# A nanobody against a phage tail assembly protein

A tyrosine on a β-strand stands out in this site, with binder residues gathered around its ring. It belongs to the target, a phage tail assembly protein from *Candidatus* Hamiltonella defensa, possibly shown here as just one domain. All structures and binding outcomes below are computed predictions, not measurements.

Target sequence: MKSIALSKPIKVHNETISVLDIQEPTFDQVEKFGIPFSYSERGDMRLDTRSALAYLPELAGIPRSSAQQLALHDVFVASMTLVGFF

Starting nanobody: QVKLEESGGGLVQAGGSLRLSCAASGRTSSIKHTGWFRQTPGKERELVAAINRNGTFTHYADSVKGRFTISRDNAKSTVYLQMNSLKPEDTAVYYCAASVRFGSFDYWGPGTQVTVSS

Folding the sequences together gives this model.
Amino acid sequence: MKSIALSKPIKVHNETISVLDIQEPTFDQVEKFGIPFSYSERGDMRLDTRSALAYLPELAGIPRSSAQQLALHDVFVASMTLVGFF
Amino acid sequence: QVKLEESGGGLVQAGGSLRLSCAASGRTSSIKHTGWFRQTPGKERELVAAINRNGTFTHYADSVKGRFTISRDNAKSTVYLQMNSLKPEDTAVYYCAASVRFGSFDYWGPGTQVTVSS
């Protein structure tokens, strides 16, 4: 599990949160959502944004509607946190 | 600081096999991914294979799939590249590289020559 401090609070149900706790992916989640990055021929690691965004509500334990409130910076930090598990 | 050192290169006939080793020392716990790259004179360096720290993820260039296998030995802090069915086109300097954060490979070995003769 990794916690990130949000640059902008989000609303989850009836609460406002400023910290997002991101759990390590399970086997079933990896099967479902795939690997959230790829390699170029020159070895550059590229974020797979679609895959990373699909993981995020499940790994953070928040509804999709709450995840949609995240500032873009916080989405990027969360996505990089997810990739760090791999 | 991470230091990488390749070994196992050499001259081999087409169809033969070689096993490259990449020994890591220093702050090896910071390594996320280890990769093998190769470069021929006048061409850009290309990624051949990569493996993450626990060995659960591997990547191969299309040109080597089914012939090369990347693996690791956690006890020795060593990553291997088993190269089978070698072709003259595989002739290159092979580099081991390590990534400590997402994006690119930060640490590099000095390289080892692999030459595949007809």
């Amino acid at each position: 599990m990794k916690s990130i401090a949000l640059s902008k609070p989000i609303k989850v149900h009836n609460e406002t949160i400023s910290v997002l706790d991101i759990q390590e992916p399970t086997f079933d989640q990896v099967e479902k959502f795939g690997i959230p990055f790829s390699y170029s021929e020159r070895g550059d690691m590229r974020l797979d944004t679609r895959s990373a965004l699909a993981y995020l509500p499940e790994l953070a334990g928040i509804p999709r509607s709450s995840a949609q409130q995240l500032a873009l910076h916080d989405v990027f930090v969360a996505s990089m946190t997810l990739v760090g598990f791999f | 600081q991470v230091k990488l050192e390749e070994s196992g290169g050499g001259l081999v006939q087409a169809g033969g096999s070689l096993r490259l080793s990449c020994a890591a020392s220093g702050r090896t716990s910071s390594i996320k991914h280890t990769g093998w790259f190769r470069q021929t004179p006048g061409k850009e360096r290309e990624l051949v294979a990569a493996i993450n720290r626990n060995g659960t993820f591997t990547h191969y260039a299309d040109s080597v799939k089914g012939r090369f296998t990347i693996s690791r030995d956690n006890a020795k802090s060593t990553v291997y590249l088993q190269m089978n069915s070698l072709k003259p086109e595989d002739t290159a300097v092979y580099y081991c590289a390590a990534s400590v954060r997402f994006g690119s490979f930060d640490y590099w070995g000095p390289g080892t020559q692999v030459t595949v003769s007809s």

Numbering is sequential along each chain and follows no antibody scheme. Every edit is in the binder, and each mutant is compared with the parent sequence, the best design up to that point.

## The loops over the target's Phe37

Q: Is the His33→Phe/Gly103→Ala mutant predicted to bind more or less avidly than the parent sequence?

A: Far less avidly. His33, in CDR1, rests on the target's Phe37 and Met45 and hydrogen-bonds to its Tyr39 and Phe86 backbone. Gly103, in CDR3, makes a backbone hydrogen bond with target Met45. Phenylalanine cannot form histidine's bonds and alanine may crowd the backbone pairing, but the mutant has no reliable placement to confirm either idea.

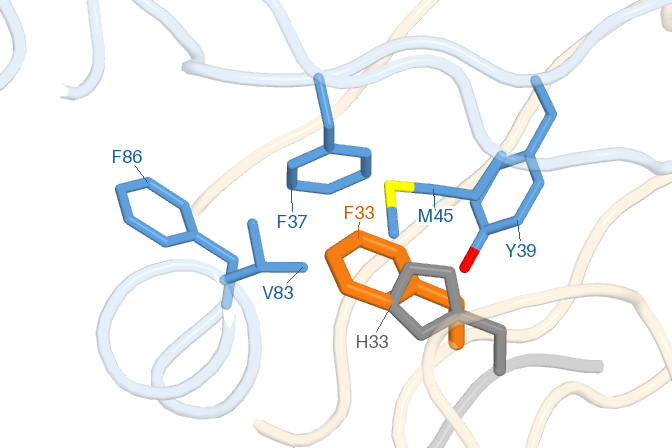
His33→Phe near target Phe37, Tyr39 and Met45, with the old side chain gray, the new one orange and target residues blue. These views use one predicted model apiece and draw its polar contacts as dashes; the description keeps to bonds found in a majority of the models.

Q: Would Phe57→Trp/Phe105→His be worth keeping?

A: No, predicted binding declines sharply. Phe57, in CDR2, lies against the target's Ile35, Phe37 and Tyr39, while Phe105, in CDR3, covers its Tyr39, Gly43 and Met45. No convincing complex emerges. Tryptophan may be too bulky, or histidine too polar, for these largely nonpolar surfaces.

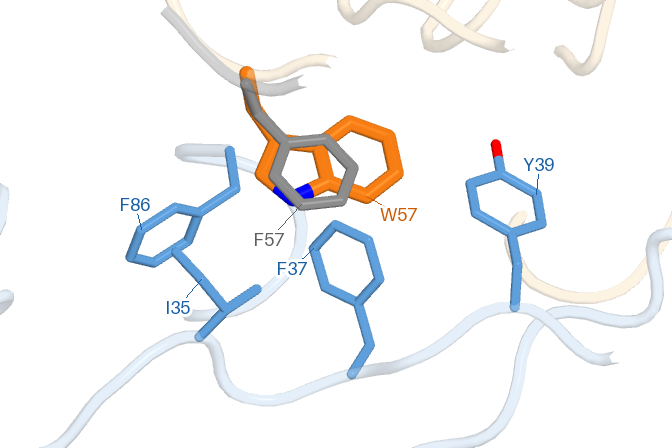
Phe57→Trp beside target Ile35, Phe37 and Tyr39.

Q: What does Phe102→Arg/Gly103→Ser do to predicted affinity?

A: It reduces it greatly. Phe102, in CDR3, nestles among the target's Phe37, Met45, Arg46, Leu47, Met80 and Val83. A charge in that mostly greasy hollow is probably costly, though the glycine changes too and the mutant's position is uncertain.

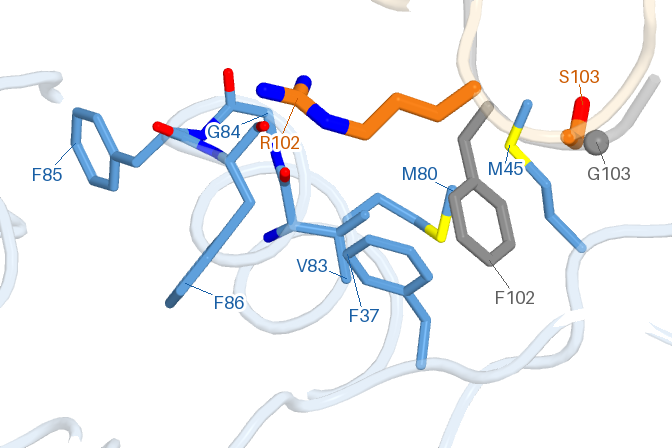
Phe102→Arg/Gly103→Ser laid onto the parent's pose, near target Phe37, Met45, Met80 and Val83.

## Around the target's Tyr39

Q: Does His33→Ile/Phe105→Leu weaken predicted binding?

A: Yes, severely. Isoleucine gives up the hydrogen bonds of His33, and leaving leucine at 105 removes a flat ring from the target's Tyr39 and Met45. Either could matter, and there is no dependable structure to tell them apart.

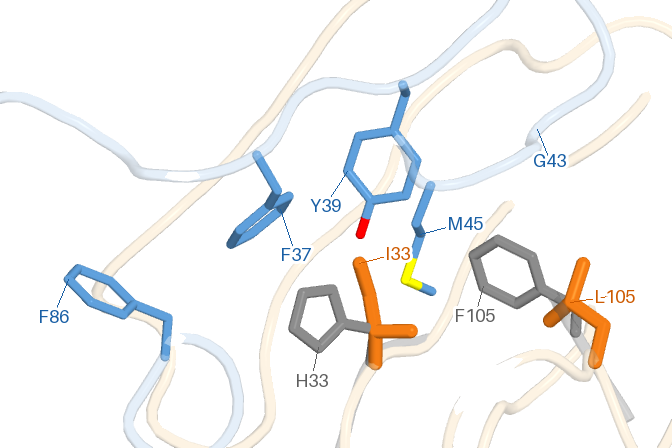
His33→Ile/Phe105→Leu laid onto the parent's pose, near target Phe37, Tyr39 and Met45.

Q: Where does Ala50→Leu/Phe105→Leu stand relative to the parent sequence?

A: Far behind in predicted binding. Ala50, in CDR2, sits against the target's Tyr39, where leucine may not have room. The ring at 105 is also gone again, and the mutant finds no clear binding mode.

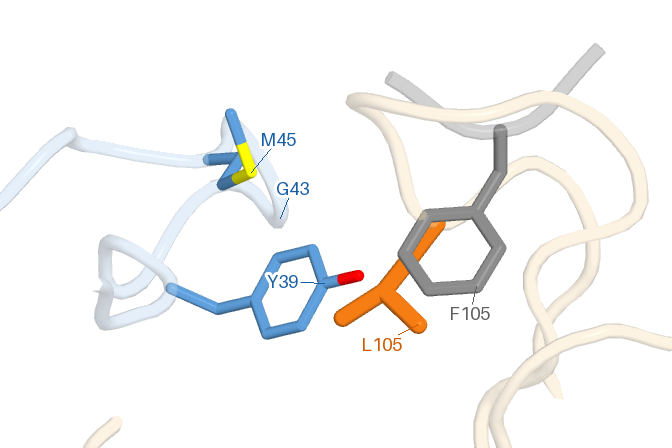
Phe105→Leu beside target Tyr39, Gly43 and Met45.

Q: True or false: Ser104→Gln/Phe105→Ile is predicted to bind less tightly than the parent sequence.

A: True, much less tightly. Ser104, in CDR3, only grazes the target's Met45, so it has little contact to lose. Suspicion falls more on branched isoleucine replacing the ring at 105, but this is an inference, as the mutant cannot be placed with confidence.

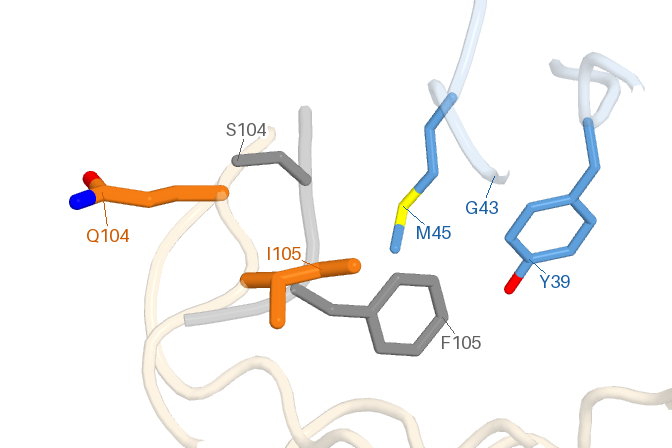
Ser104→Gln/Phe105→Ile laid onto the parent's pose, near target Tyr39, Gly43 and Met45.

## Position 33 and the target's Met45

Q: Is the His33→Arg/Phe57→Met mutant predicted to bind more or less avidly than the parent sequence?

A: More avidly, and it becomes the parent sequence. Arg33 keeps contact with the target's Met45 but loses histidine's hydrogen bonds and its contact with target Phe37. Met57 stays on the target's Ile35, exchanging Phe37 and Tyr39 for Phe86. Both side chains are flexible and may settle more easily, but the contacts do not explain the gain, and neither edit can claim it alone.

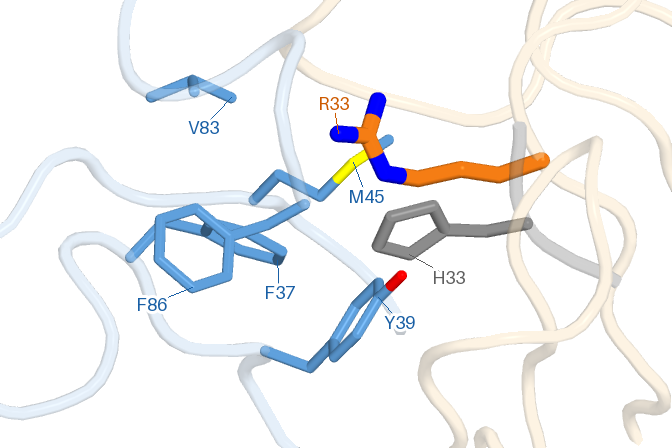
His33→Arg near target Met45, Val83 and Phe86.

Q: Would Arg33→Ser/His59→Val be worth keeping?

A: No, predicted binding falls steeply, and no trustworthy complex forms. Serine is probably too short to reach the target's Met45 as arginine does. Valine also removes the CDR2 histidine ring that leans on target Tyr39.

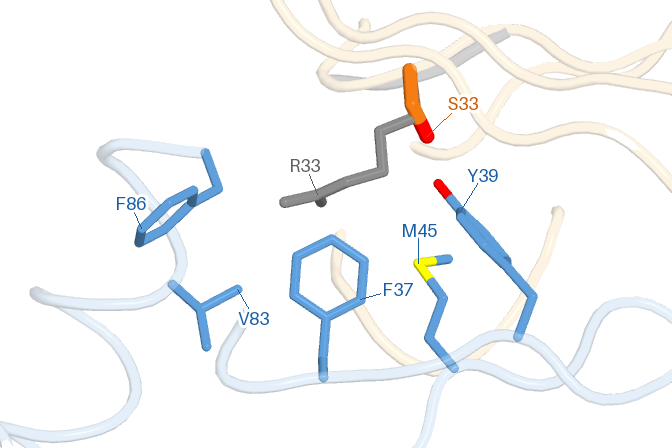
Arg33→Ser laid onto the parent's pose, near target Phe37, Tyr39 and Met45.

Q: What does Arg33→Leu/Phe102→Val do to predicted affinity?

A: It lowers it drastically. Leucine lacks the reach and polar tip of Arg33, and valine would fill much less of the hollow between the target's Phe37, Met80 and Val83. With the mutant's placement unresolved, both remain plausible causes.

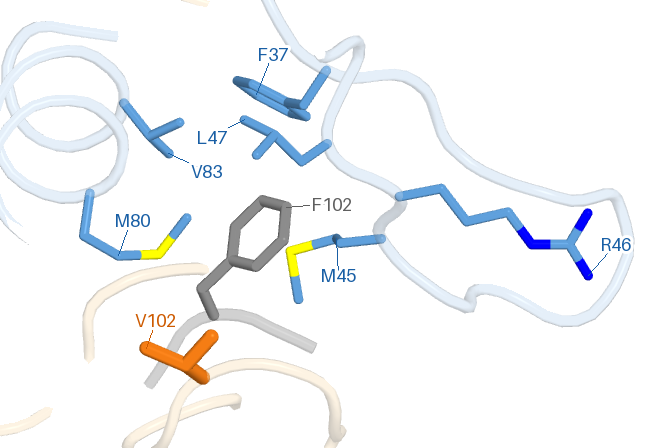
Phe102→Val laid onto the parent's pose, among target Phe37, Met45, Met80 and Val83.

## CDR3 along the target's strand

Q: Does Phe102→His/Phe105→Ile weaken predicted binding?

A: Yes, by a wide margin, and it leaves no credible pose. Histidine keeps a ring at 102 but brings polar atoms into the greasy hollow. Isoleucine keeps 105 nonpolar but offers no flat face to the target's Tyr39 and Met45.

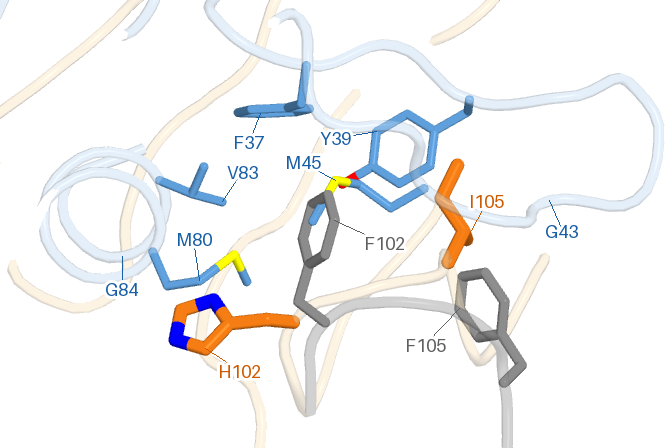
Phe102→His/Phe105→Ile near target Phe37, Tyr39, Met45 and Met80.

Q: Where does Met57→Phe/Ser104→Arg stand relative to the parent sequence?

A: Ahead in predicted binding, so both edits are carried forward. The restored Phe57 touches the same target residues as methionine, Ile35 and Phe86. Ser104 merely brushes the target's Gly43, Asp44 and Met45, whereas Arg104 forms a salt bridge with Asp44. That charge pair is the likeliest source of the gain, although it is not tested alone.

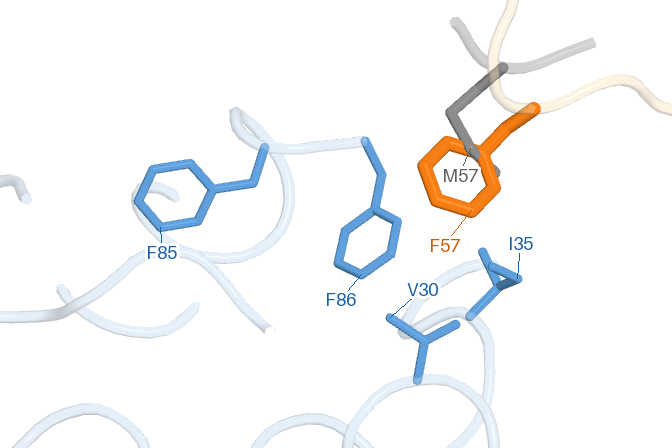
Met57→Phe beside target Ile35, Phe85 and Phe86.

Q: True or false: Phe102→Leu/Gly103→Met is predicted to bind less tightly than the parent sequence.

A: True, far less tightly. Leu102 keeps the target's Met80 and picks up Gly84 but loses Phe37, Met45 and Val83. Met103 rests on the target's Met45 and Met80 without glycine's backbone hydrogen bond, and binder Phe105 comes away from Met45. Elsewhere, Arg33 gains a hydrogen bond to target Tyr39 and Phe57 reaches target Phe37. These gains apparently cannot make up for the disturbed CDR3.

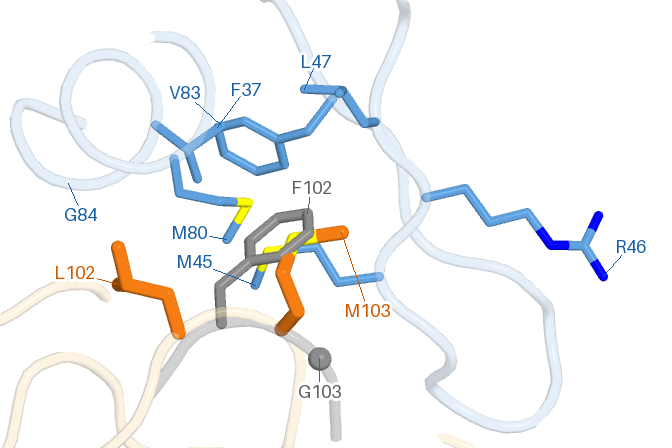
Phe102→Leu/Gly103→Met among target Phe37, Met45, Met80 and Val83.

Q: Is the Ser99→Ala/Arg104→Glu mutant predicted to bind more or less avidly than the parent sequence?

A: Much less avidly. Ser99, in CDR3, hardly meets the target's Met45, though it might help shape the loop. Glutamate at 104 would turn the salt bridge with target Asp44 into a repulsion. That seems the likelier cause, but no firm structure shows it.

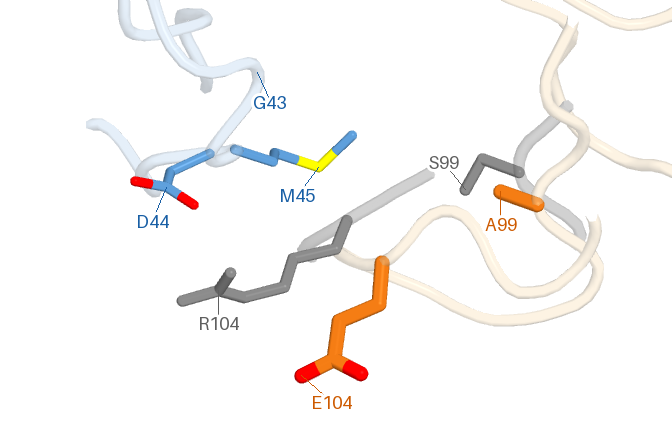
Ser99→Ala/Arg104→Glu near target Gly43, Asp44 and Met45.

## The CDR2 and CDR3 contact patches

Q: Would Phe57→Tyr/Phe105→Tyr be worth keeping?

A: No, predicted binding drops heavily. Each edit adds only a hydroxyl, one to the ring on the target's Ile35 and Phe86, the other to the ring on its Tyr39 and Met45. One or both may be crowded or buried without a partner, and the mutant has no well-defined position.

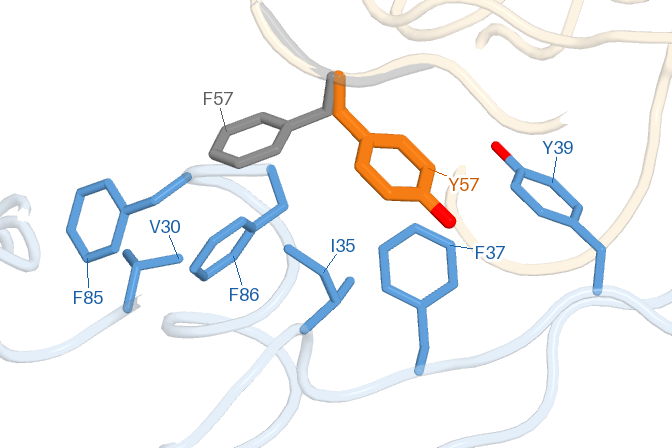
Phe57→Tyr laid onto the parent's pose, near target Ile35, Phe85 and Phe86.

Q: What does Phe57→Val/Gly103→Trp do to predicted affinity?

A: It reduces it markedly, with no reliable docking. Valine may be too short to span the target's Ile35 and Phe86. Tryptophan puts the largest side chain where glycine lets the backbone pair with target Met45.

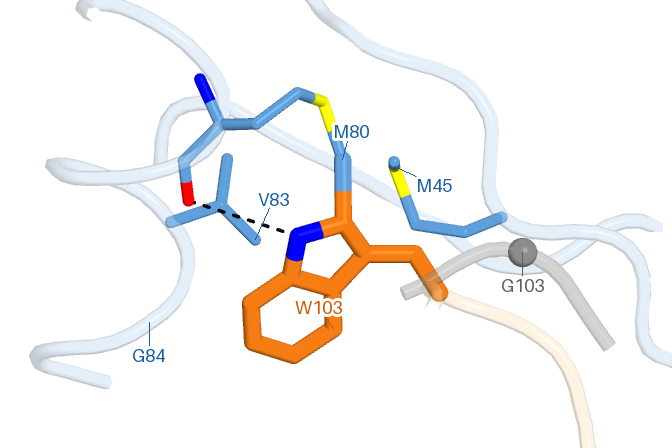
Gly103→Trp near target Met45, Met80 and Val83.

Q: Does Phe102→Pro/Arg104→Ser weaken predicted binding?

A: Yes, greatly. Proline takes the aromatic ring out of the hollow and restricts the loop's backbone, while serine gives up the bridge to target Asp44. The mutant's placement is uncertain, but earlier parents do dock with Ser104, which points toward proline as the larger problem.

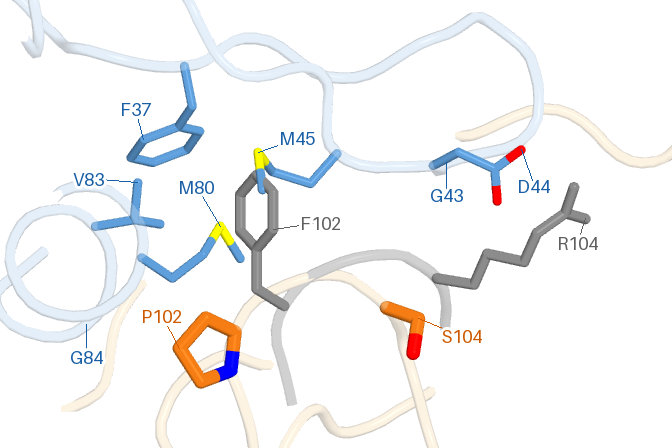
Phe102→Pro/Arg104→Ser near target Phe37, Asp44, Met45 and Met80.

## The whole interface

The best design is the Met57→Phe/Ser104→Arg mutant, which differs from the start only by His33→Arg/Ser104→Arg. Its predicted binding is far better than the start's, and its modelled interface is moderately confident.

Final nanobody: QVKLEESGGGLVQAGGSLRLSCAASGRTSSIKRTGWFRQTPGKERELVAAINRNGTFTHYADSVKGRFTISRDNAKSTVYLQMNSLKPEDTAVYYCAASVRFGRFDYWGPGTQVTVSS

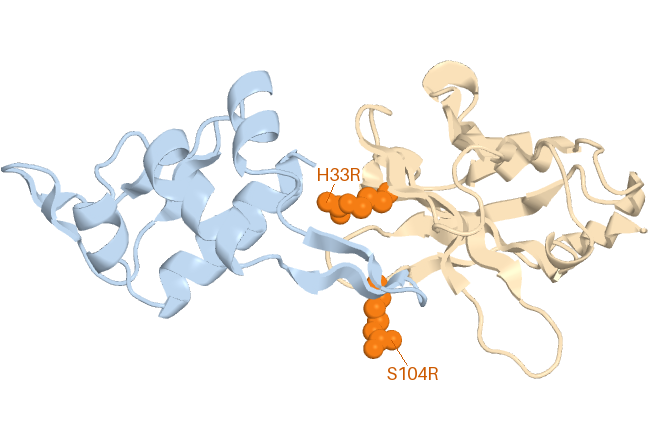
The final complex, with the target pale blue, the binder pale orange and the side chains that differ from the start as orange spheres.

The predictions favor a CDR3 with Phe102 in the hollow of the target's Phe37, Met45, Met80 and Val83, Gly103 paired with the Met45 backbone, Arg104 facing Asp44, and Phe105 across Tyr39 and Met45. They favor arginine at 33, which in the final model rests on target Met45 and hydrogen-bonds to the Val83 backbone. At 57, phenylalanine or methionine suits the target's Ile35 and Phe86.

Around these, the binder's Ala50, His59 and Leu47 surround target Tyr39, and its Asn52 bonds to the Phe86 backbone. In the framework, binder Glu44 pairs with target Arg42, binder Leu47 makes a backbone bond with target Glu41, and binder Phe37 touches target Gly43.

The predictions disfavor replacing either CDR3 phenylalanine, adding a side chain at 103, placing an acid at 104, or using a short or purely nonpolar residue at 33. They also disfavor tryptophan, tyrosine or valine at 57. Because every mutant carries two edits, these cautions rest on patterns across mutants, not on isolated effects.